Researcher: The target is a VOC domain-containing protein from unclassified Chloroflexota, and the binder is a 66-residue minibinder.

Target: MVSGTVGPRDAARRGGGCVGVRRVRPRYRAHRSGQADPPRRRDRERRGRGHAACGGPARVDRRRIAMKITKTYFMVMAADVARGANFYRKAFGLTTKYESPFWTELSADGATIALHHGGGDEARDTGLGFYVDDLEAACDAVKAAGGKIAKEPEDRTGEGIRLATAVDSEGNRFSLAQPVGQASSR

Starting design: MKQEIVRISDDWLEENGYQVVKIIVAIGKSFIKKQPKYKVDKVVITKETDENGNKWLVIRYLLKEK

The predicted pose of the binder on its target:
Amino acid sequence: MVSGTVGPRDAARRGGGCVGVRRVRPRYRAHRSGQADPPRRRDRERRGRGHAACGGPARVDRRRIAMKITKTYFMVMAADVARGANFYRKAFGLTTKYESPFWTELSADGATIALHHGGGDEARDTGLGFYVDDLEAACDAVKAAGGKIAKEPEDRTGEGIRLATAVDSEGNRFSLAQPVGQASSR
Amino acid sequence: MKQEIVRISDDWLEENGYQVVKIIVAIGKSFIKKQPKYKVDKVVITKETDENGNKWLVIRYLLKEK
């Protein structure tokens, strides 16, 4: 059902993906490449390059990873990037690192959440999640920032958490979870 | 005057490299070119400091109707 109301993401492969990607809209595909460039071609570099002469096993640095991940980020789509970024800033106080109408990066305690221009009107699952110390307060903050709660807080005692599902201003579903002690306090 | 703005923090530039600014400018032009009403008339790049002392590279695309 998500069908792809995808706009320029594909075109952003044209290289630049914010830089990122091989570079552009980092990514829905990628960011950047192994030169000084962050994440984009990161995974690819490894496989084809065969940096070591592949010969005798003992002289090959095969225990060595052929590249380093230089940045990790989680990307969601936003029909209105500014509105989506405002949602996450207002709900969770994230810090802006890069802001534009096509790509915005926010920082969440060392993690990067990126918003890519695109996406349709339909709600969509993203896999994004936040652990929070007060699930009800987080749900209230989501609503105050213009989002919705699709599933109210629910105890998942066997999993050691309480869980809610939220929807941001752009239709992205994400999880809010509060760790709880196993049986010890709740 | 209509404009589109890209703001990039110094932290981001240090992490990703200043040489990518040219690519970022080109991406913004491409994004705007696909919009129905406006085209880029001029690009202005400045360094700005916000109220909290954080430093930003700001790319302003000044727009004209097509």

How does the binder sit?

Modeller: Every structure and binding effect described here is computed rather than measured. The binder's first strand pairs with a target strand, through backbone hydrogen bonds from R7 to target E99 and from S9 to target K97. Binder V6, I8, W12 and I24 gather around target Y98, while I27 and F31, on the binder's second helix, meet target F102.

Researcher: Binder N16, on the first helix, grazes target R32 and K71. Which way does N16->V move binding?

Modeller: Predicted binding deteriorates, so the starting design remains the incumbent, the best so far. The pose shifts, and valine finds no lasting contact. A polar side chain may suit these charged neighbours better.

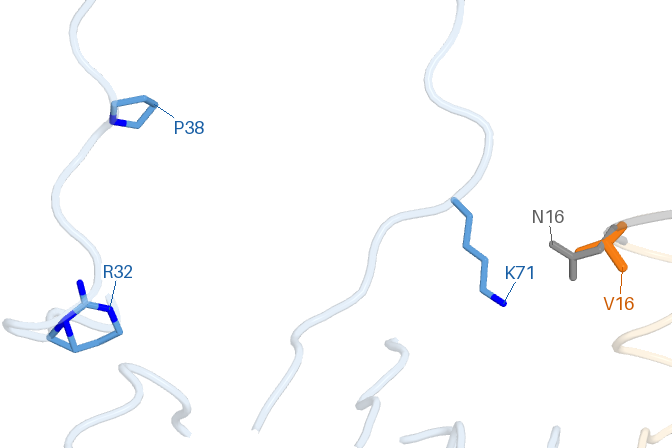
N16->V, with the old side chain in gray, the new one in orange, and target R32, P38 and K71 in blue. Here and below, any dashes link polar atoms that lie close in one sampled model; only those that persist from model to model count as bonds in the text.

Researcher: Binder W12, on the same helix, lies against target K97, Y98 and E105 and hydrogen-bonds to E105. Does W12->Y strengthen or weaken binding?

Modeller: It is predicted to weaken it greatly, leaving no reliable pose. Tyrosine probably cannot match the indole's combination of a broad face and a well-placed hydrogen-bond donor.

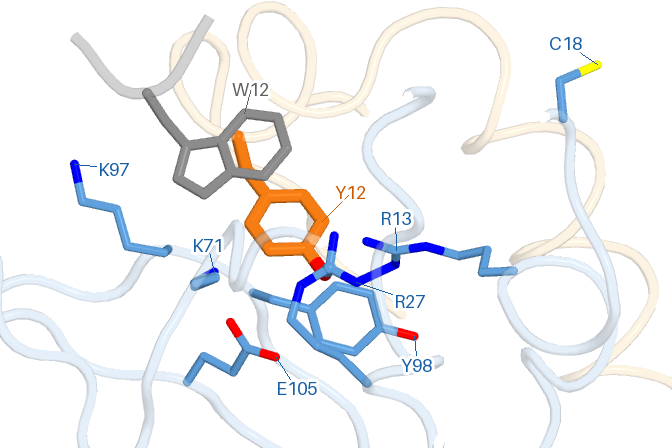
W12->Y, with target residues including K97, Y98 and E105.

Researcher: Binder I8, on the first strand, rests on target Y98. Might I8->Y bind more poorly?

Modeller: Yes, far poorer binding is expected, and the binder's placement becomes uncertain. The space beside target Y98 may be too tight for another ring.

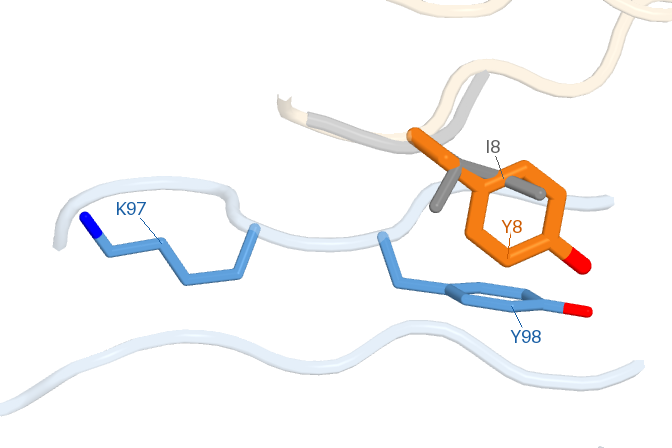
I8->Y laid onto the incumbent's pose, with target K97 and Y98.

Researcher: Binder E15, on the first helix, brushes target T70 and K71. What direction does binding take with E15->Q?

Modeller: No real change is predicted, and the incumbent stays. The pose moves and glutamine holds no steady contact, which suggests the negative charge is dispensable.

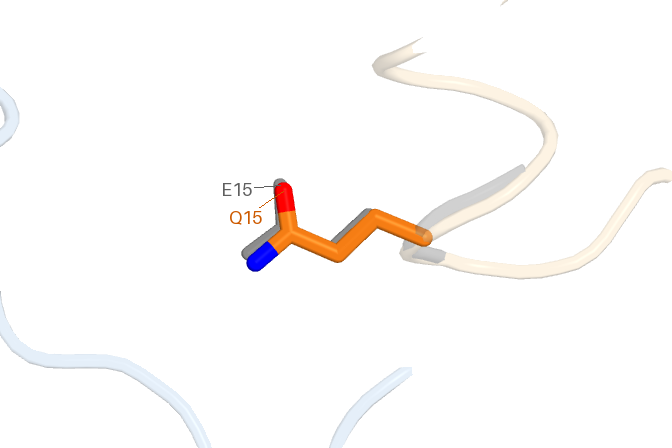
E15->Q, with the old binder laid onto the new pose and no target residue near enough to draw.

Researcher: Binder E4, on the first strand, touches target P101, and binder F31 touches target P101, F102 and H117. With W12 again changed beside target Y98, does E4->L + W12->Y + F31->Y strengthen or weaken binding?

Modeller: The mutant is predicted to weaken it. In a shifted pose, L4 keeps target P101, Y12 keeps target K97 and Y98 but loses E105, and Y31 retains only target F102. Binder I8 also leaves target Y98. The thinner packing may explain the loss, though no single mutation can be blamed.

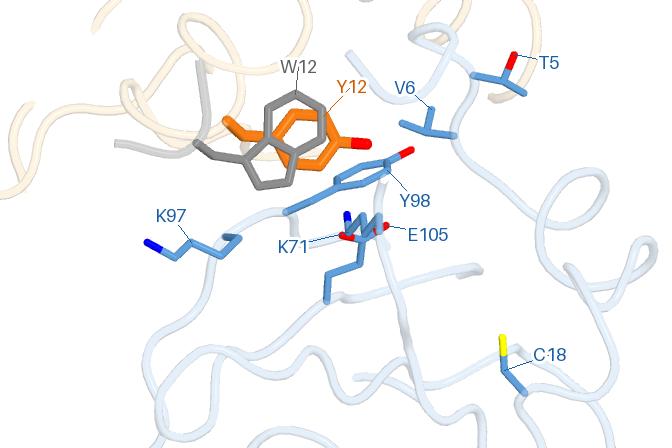
W12->Y within the triple mutant, with target residues including K97, Y98 and E105.

Researcher: Back at binder E15, just within reach of target T70 and K71, might E15->L bind more poorly?

Modeller: Yes, much poorer binding is expected, with no dependable pose. Since glutamine is tolerated, polarity may matter here, but such faint contacts do not explain so large a loss.

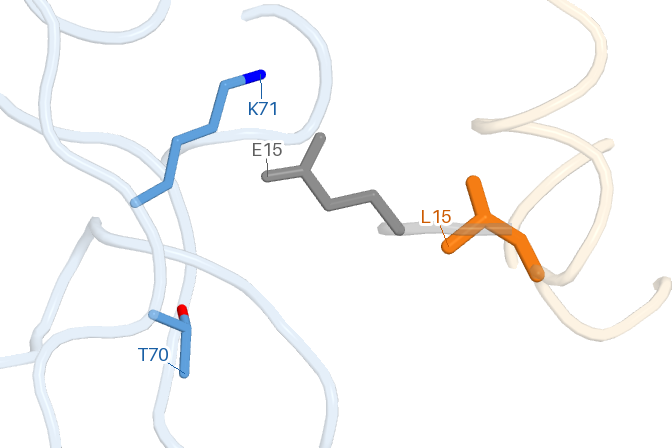
E15->L laid onto the incumbent's pose, with target T70 and K71.

Researcher: Binder R7 forms a salt bridge with target E99, I27 leans on target F102, and D41, on the binder's second strand, has no stable contact. Which way does R7->F + I27->A + D41->E take binding?

Modeller: Downward: modelled binding deteriorates, and the binder sits differently. F7 keeps the backbone bond to target E99 and lies against target P8, A11 and E99, but the salt bridge is gone. Binder A27 and E41 make no lasting contact. Losing either the charge pair or the packing at position 27 could contribute.

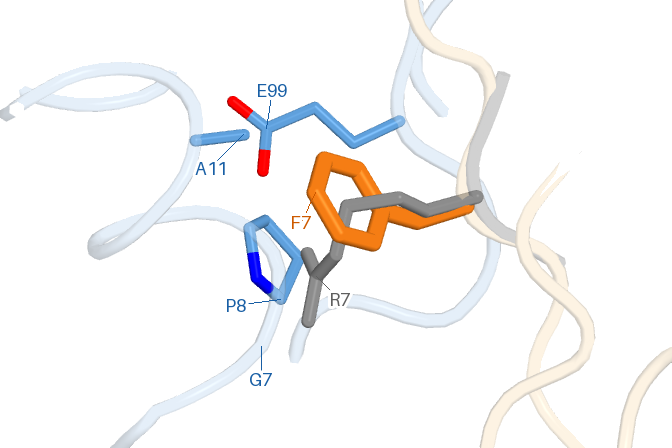
R7->F, with the old binder laid onto the new pose, beside target G7, P8, A11 and E99.

Researcher: On the binder's first strand, I5 skims target E99, S100 and P101, R7 pairs with target E99, and I8 meets target Y98. Does I5->S + R7->I + I8->F strengthen or weaken binding?

Modeller: It is predicted to weaken it sharply, and no trustworthy pose emerges. Isoleucine cannot form the salt bridge, and a ring at position 8 may again cause crowding, but these effects cannot be separated.

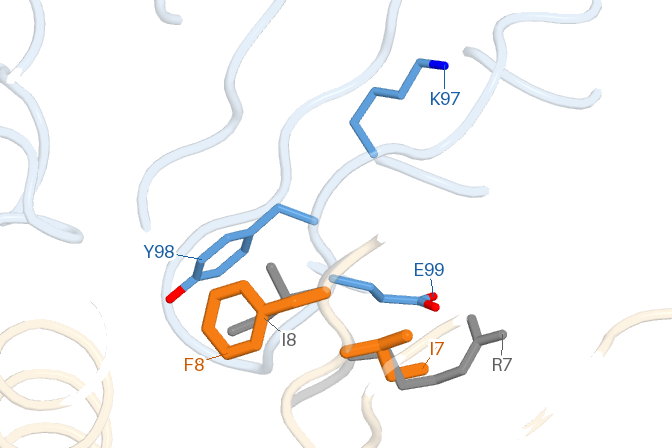
R7->I and I8->F laid onto the incumbent's pose, with target K97, Y98 and E99.

Researcher: Might W12->S, replacing the binder ring that covers target K97, Y98 and E105, bind more poorly?

Modeller: Yes, far poorer binding is expected, without a settled pose. Both serine and tyrosine fall short, so a small or medium polar side chain apparently cannot stand in for the full indole.

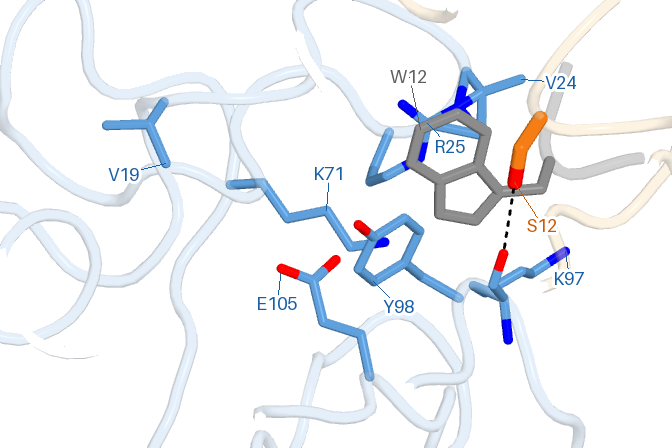
W12->S, with target residues including K71, K97, Y98 and E105.

Researcher: R7->H + I8->E + N16->Y changes the binder's partners for target E99 and Y98, and its light touch on target R32 and K71. Where does binding go?

Modeller: Predicted binding deteriorates steeply, and the binder cannot be placed reliably. Burying a charge against target Y98 could be costly, although the other mutations may contribute too.

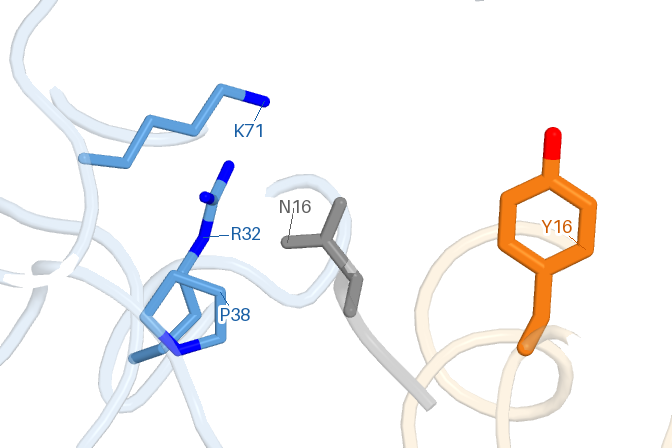
N16->Y laid onto the incumbent's pose, with target R32, P38 and K71.

Researcher: Does N16->M alone, at that glancing contact with target R32 and K71, strengthen or weaken binding?

Modeller: It is predicted to weaken it greatly, with no convincing pose. Every replacement at binder position 16 is more hydrophobic than asparagine, hinting at a need for polarity, but the contacts leave the size of the effect unexplained.

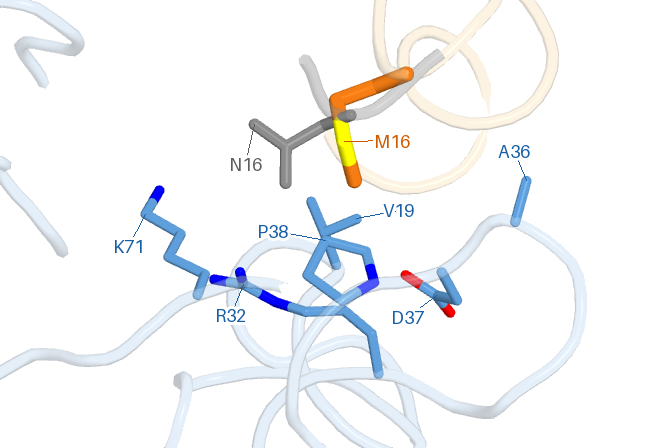
N16->M laid onto the incumbent's pose, with target residues including R32, P38 and K71.

Researcher: Binder I27 sits against target F102. Might I27->F bind more poorly?

Modeller: No, predicted binding is similar, and the incumbent stays. In a shifted pose, F27 reaches the target's V6 as well as F102, while binder W12 loses its packing against target E105. The gain and loss may cancel.

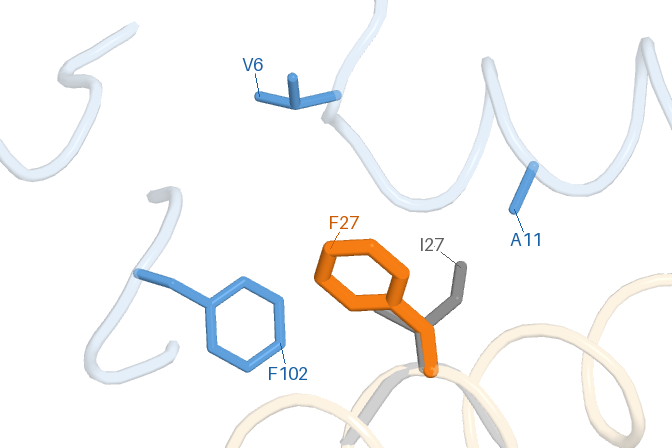
I27->F, with the old binder laid onto the new pose, beside target V6, A11 and F102.

Researcher: Binder E4 rests on target P101. In which direction does E4->M move binding?

Modeller: Upward: predicted binding improves, and this mutant becomes the incumbent. The pose shifts, and M4 covers both target P101 and F102. A flexible, nonpolar side chain probably suits those rings better than a carboxylate does.

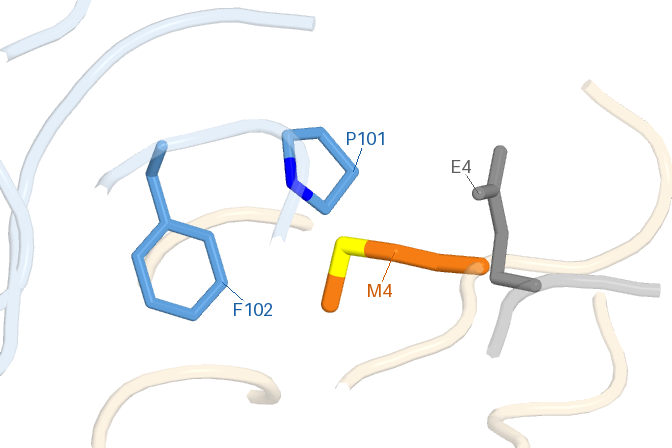
E4->M, with target P101 and F102.

Researcher: In this incumbent, binder V6 contacts target Y98, S100 and F102, and binder I27 contacts target P8, A12 and F102. V44, on the binder's second strand, has no regular partner. Does V6->A + I27->R + V44->R strengthen or weaken binding?

Modeller: It is predicted to strengthen it, so all three mutations join M4 in the incumbent. As the pose shifts, A6 only grazes target E99 and S100, R27 lies against target F102 and W103, and binder F31 regains target P101. Binder R44 holds no steady contact. Arginine's flat, charged end often suits aromatic rings, but nothing isolates its contribution.

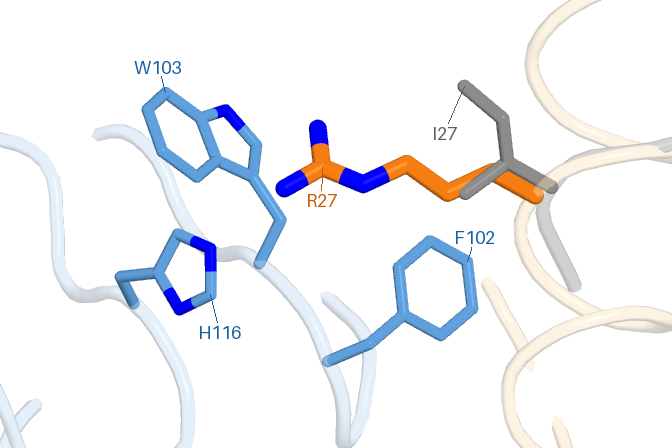
I27->R, with the old binder laid onto the new pose, beside target F102, W103 and H116.

Researcher: Binder I23, on the second helix, makes no lasting contact with the target. Might I23->K bind more poorly?

Modeller: No, it is expected to bind better, and K23 enters the incumbent. The pose shifts, yet lysine has no consistent partner either, so the contacts do not explain the gain.

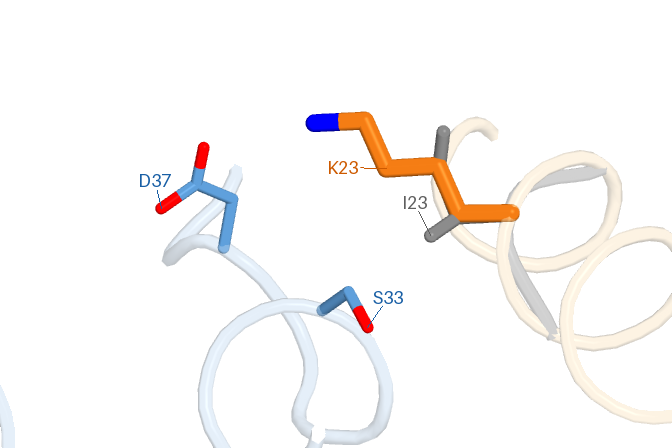
I23->K, with the old binder laid onto the new pose, beside target S33 and D37.

Researcher: Binder K34, on the same helix, also lacks a stable target contact. Does K34->R move binding in either direction?

Modeller: Predicted binding stays about the same, so the incumbent keeps K34. The pose differs, but arginine also finds no steady partner. Swapping one positive side chain for another probably matters little here.

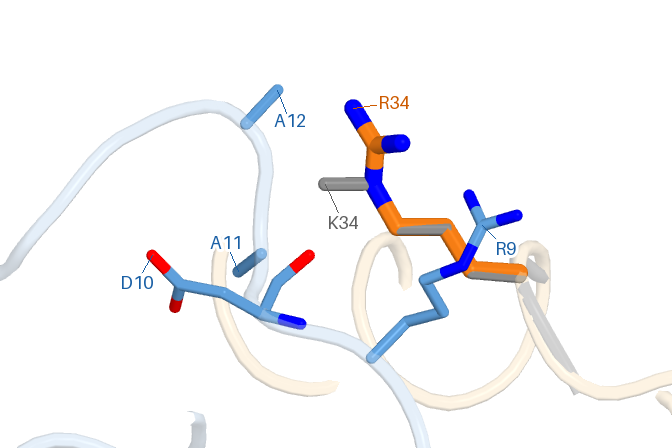
K34->R, with the old binder laid onto the new pose, beside target R9, D10, A11 and A12.

Researcher: Which design is best overall?

Modeller: The one carrying E4->M + V6->A + I23->K + I27->R + V44->R. It is predicted to bind far better than the start, and its interface is modelled with confidence.

Final design: MKQMIARISDDWLEENGYQVVKKIVARGKSFIKKQPKYKVDKVRITKETDENGNKWLVIRYLLKEK

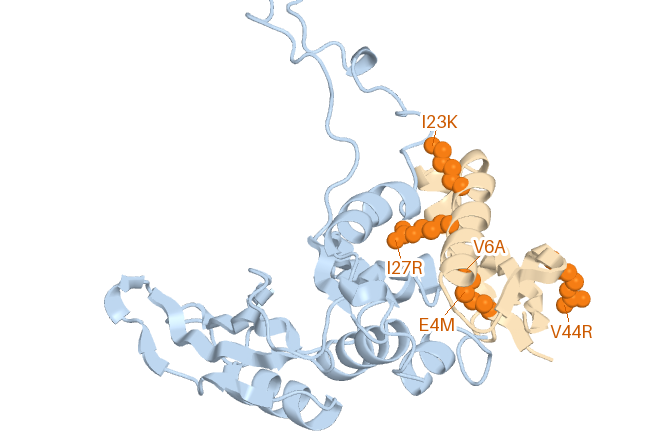
The whole final complex, with the target in pale blue, the binder in pale orange and side chains that differ from the start as orange spheres.

Researcher: What does this target want from a binder?

Modeller: The predictions favor a strand paired with the target's backbone at K97 and E99, supported by salt bridges from binder R7 to target E99 and binder D11 to target K97. Around target Y98 they favor aliphatic side chains at binder positions 8 and 24, and tryptophan at 12, which also hydrogen-bonds to target E105. Binder W56 covers target T96.

At the target's P101 and F102 loop, they favor a flexible nonpolar residue such as binder M4, alongside the ring of F31. Binder position 27 accepts several sizeable side chains, and arginine there reaches target W103, though its predicted benefit is seen only together with binder A6 and R44. Lysine at 23 is favored for reasons the contacts do not reveal.

The predictions argue against shrinking binder W12 and against hydrophobic replacements at 15 and 16, even though those two hardly reach the target. They also disfavor a ring at position 8 and, judging only from combined mutations, a charge there or the loss of binder R7.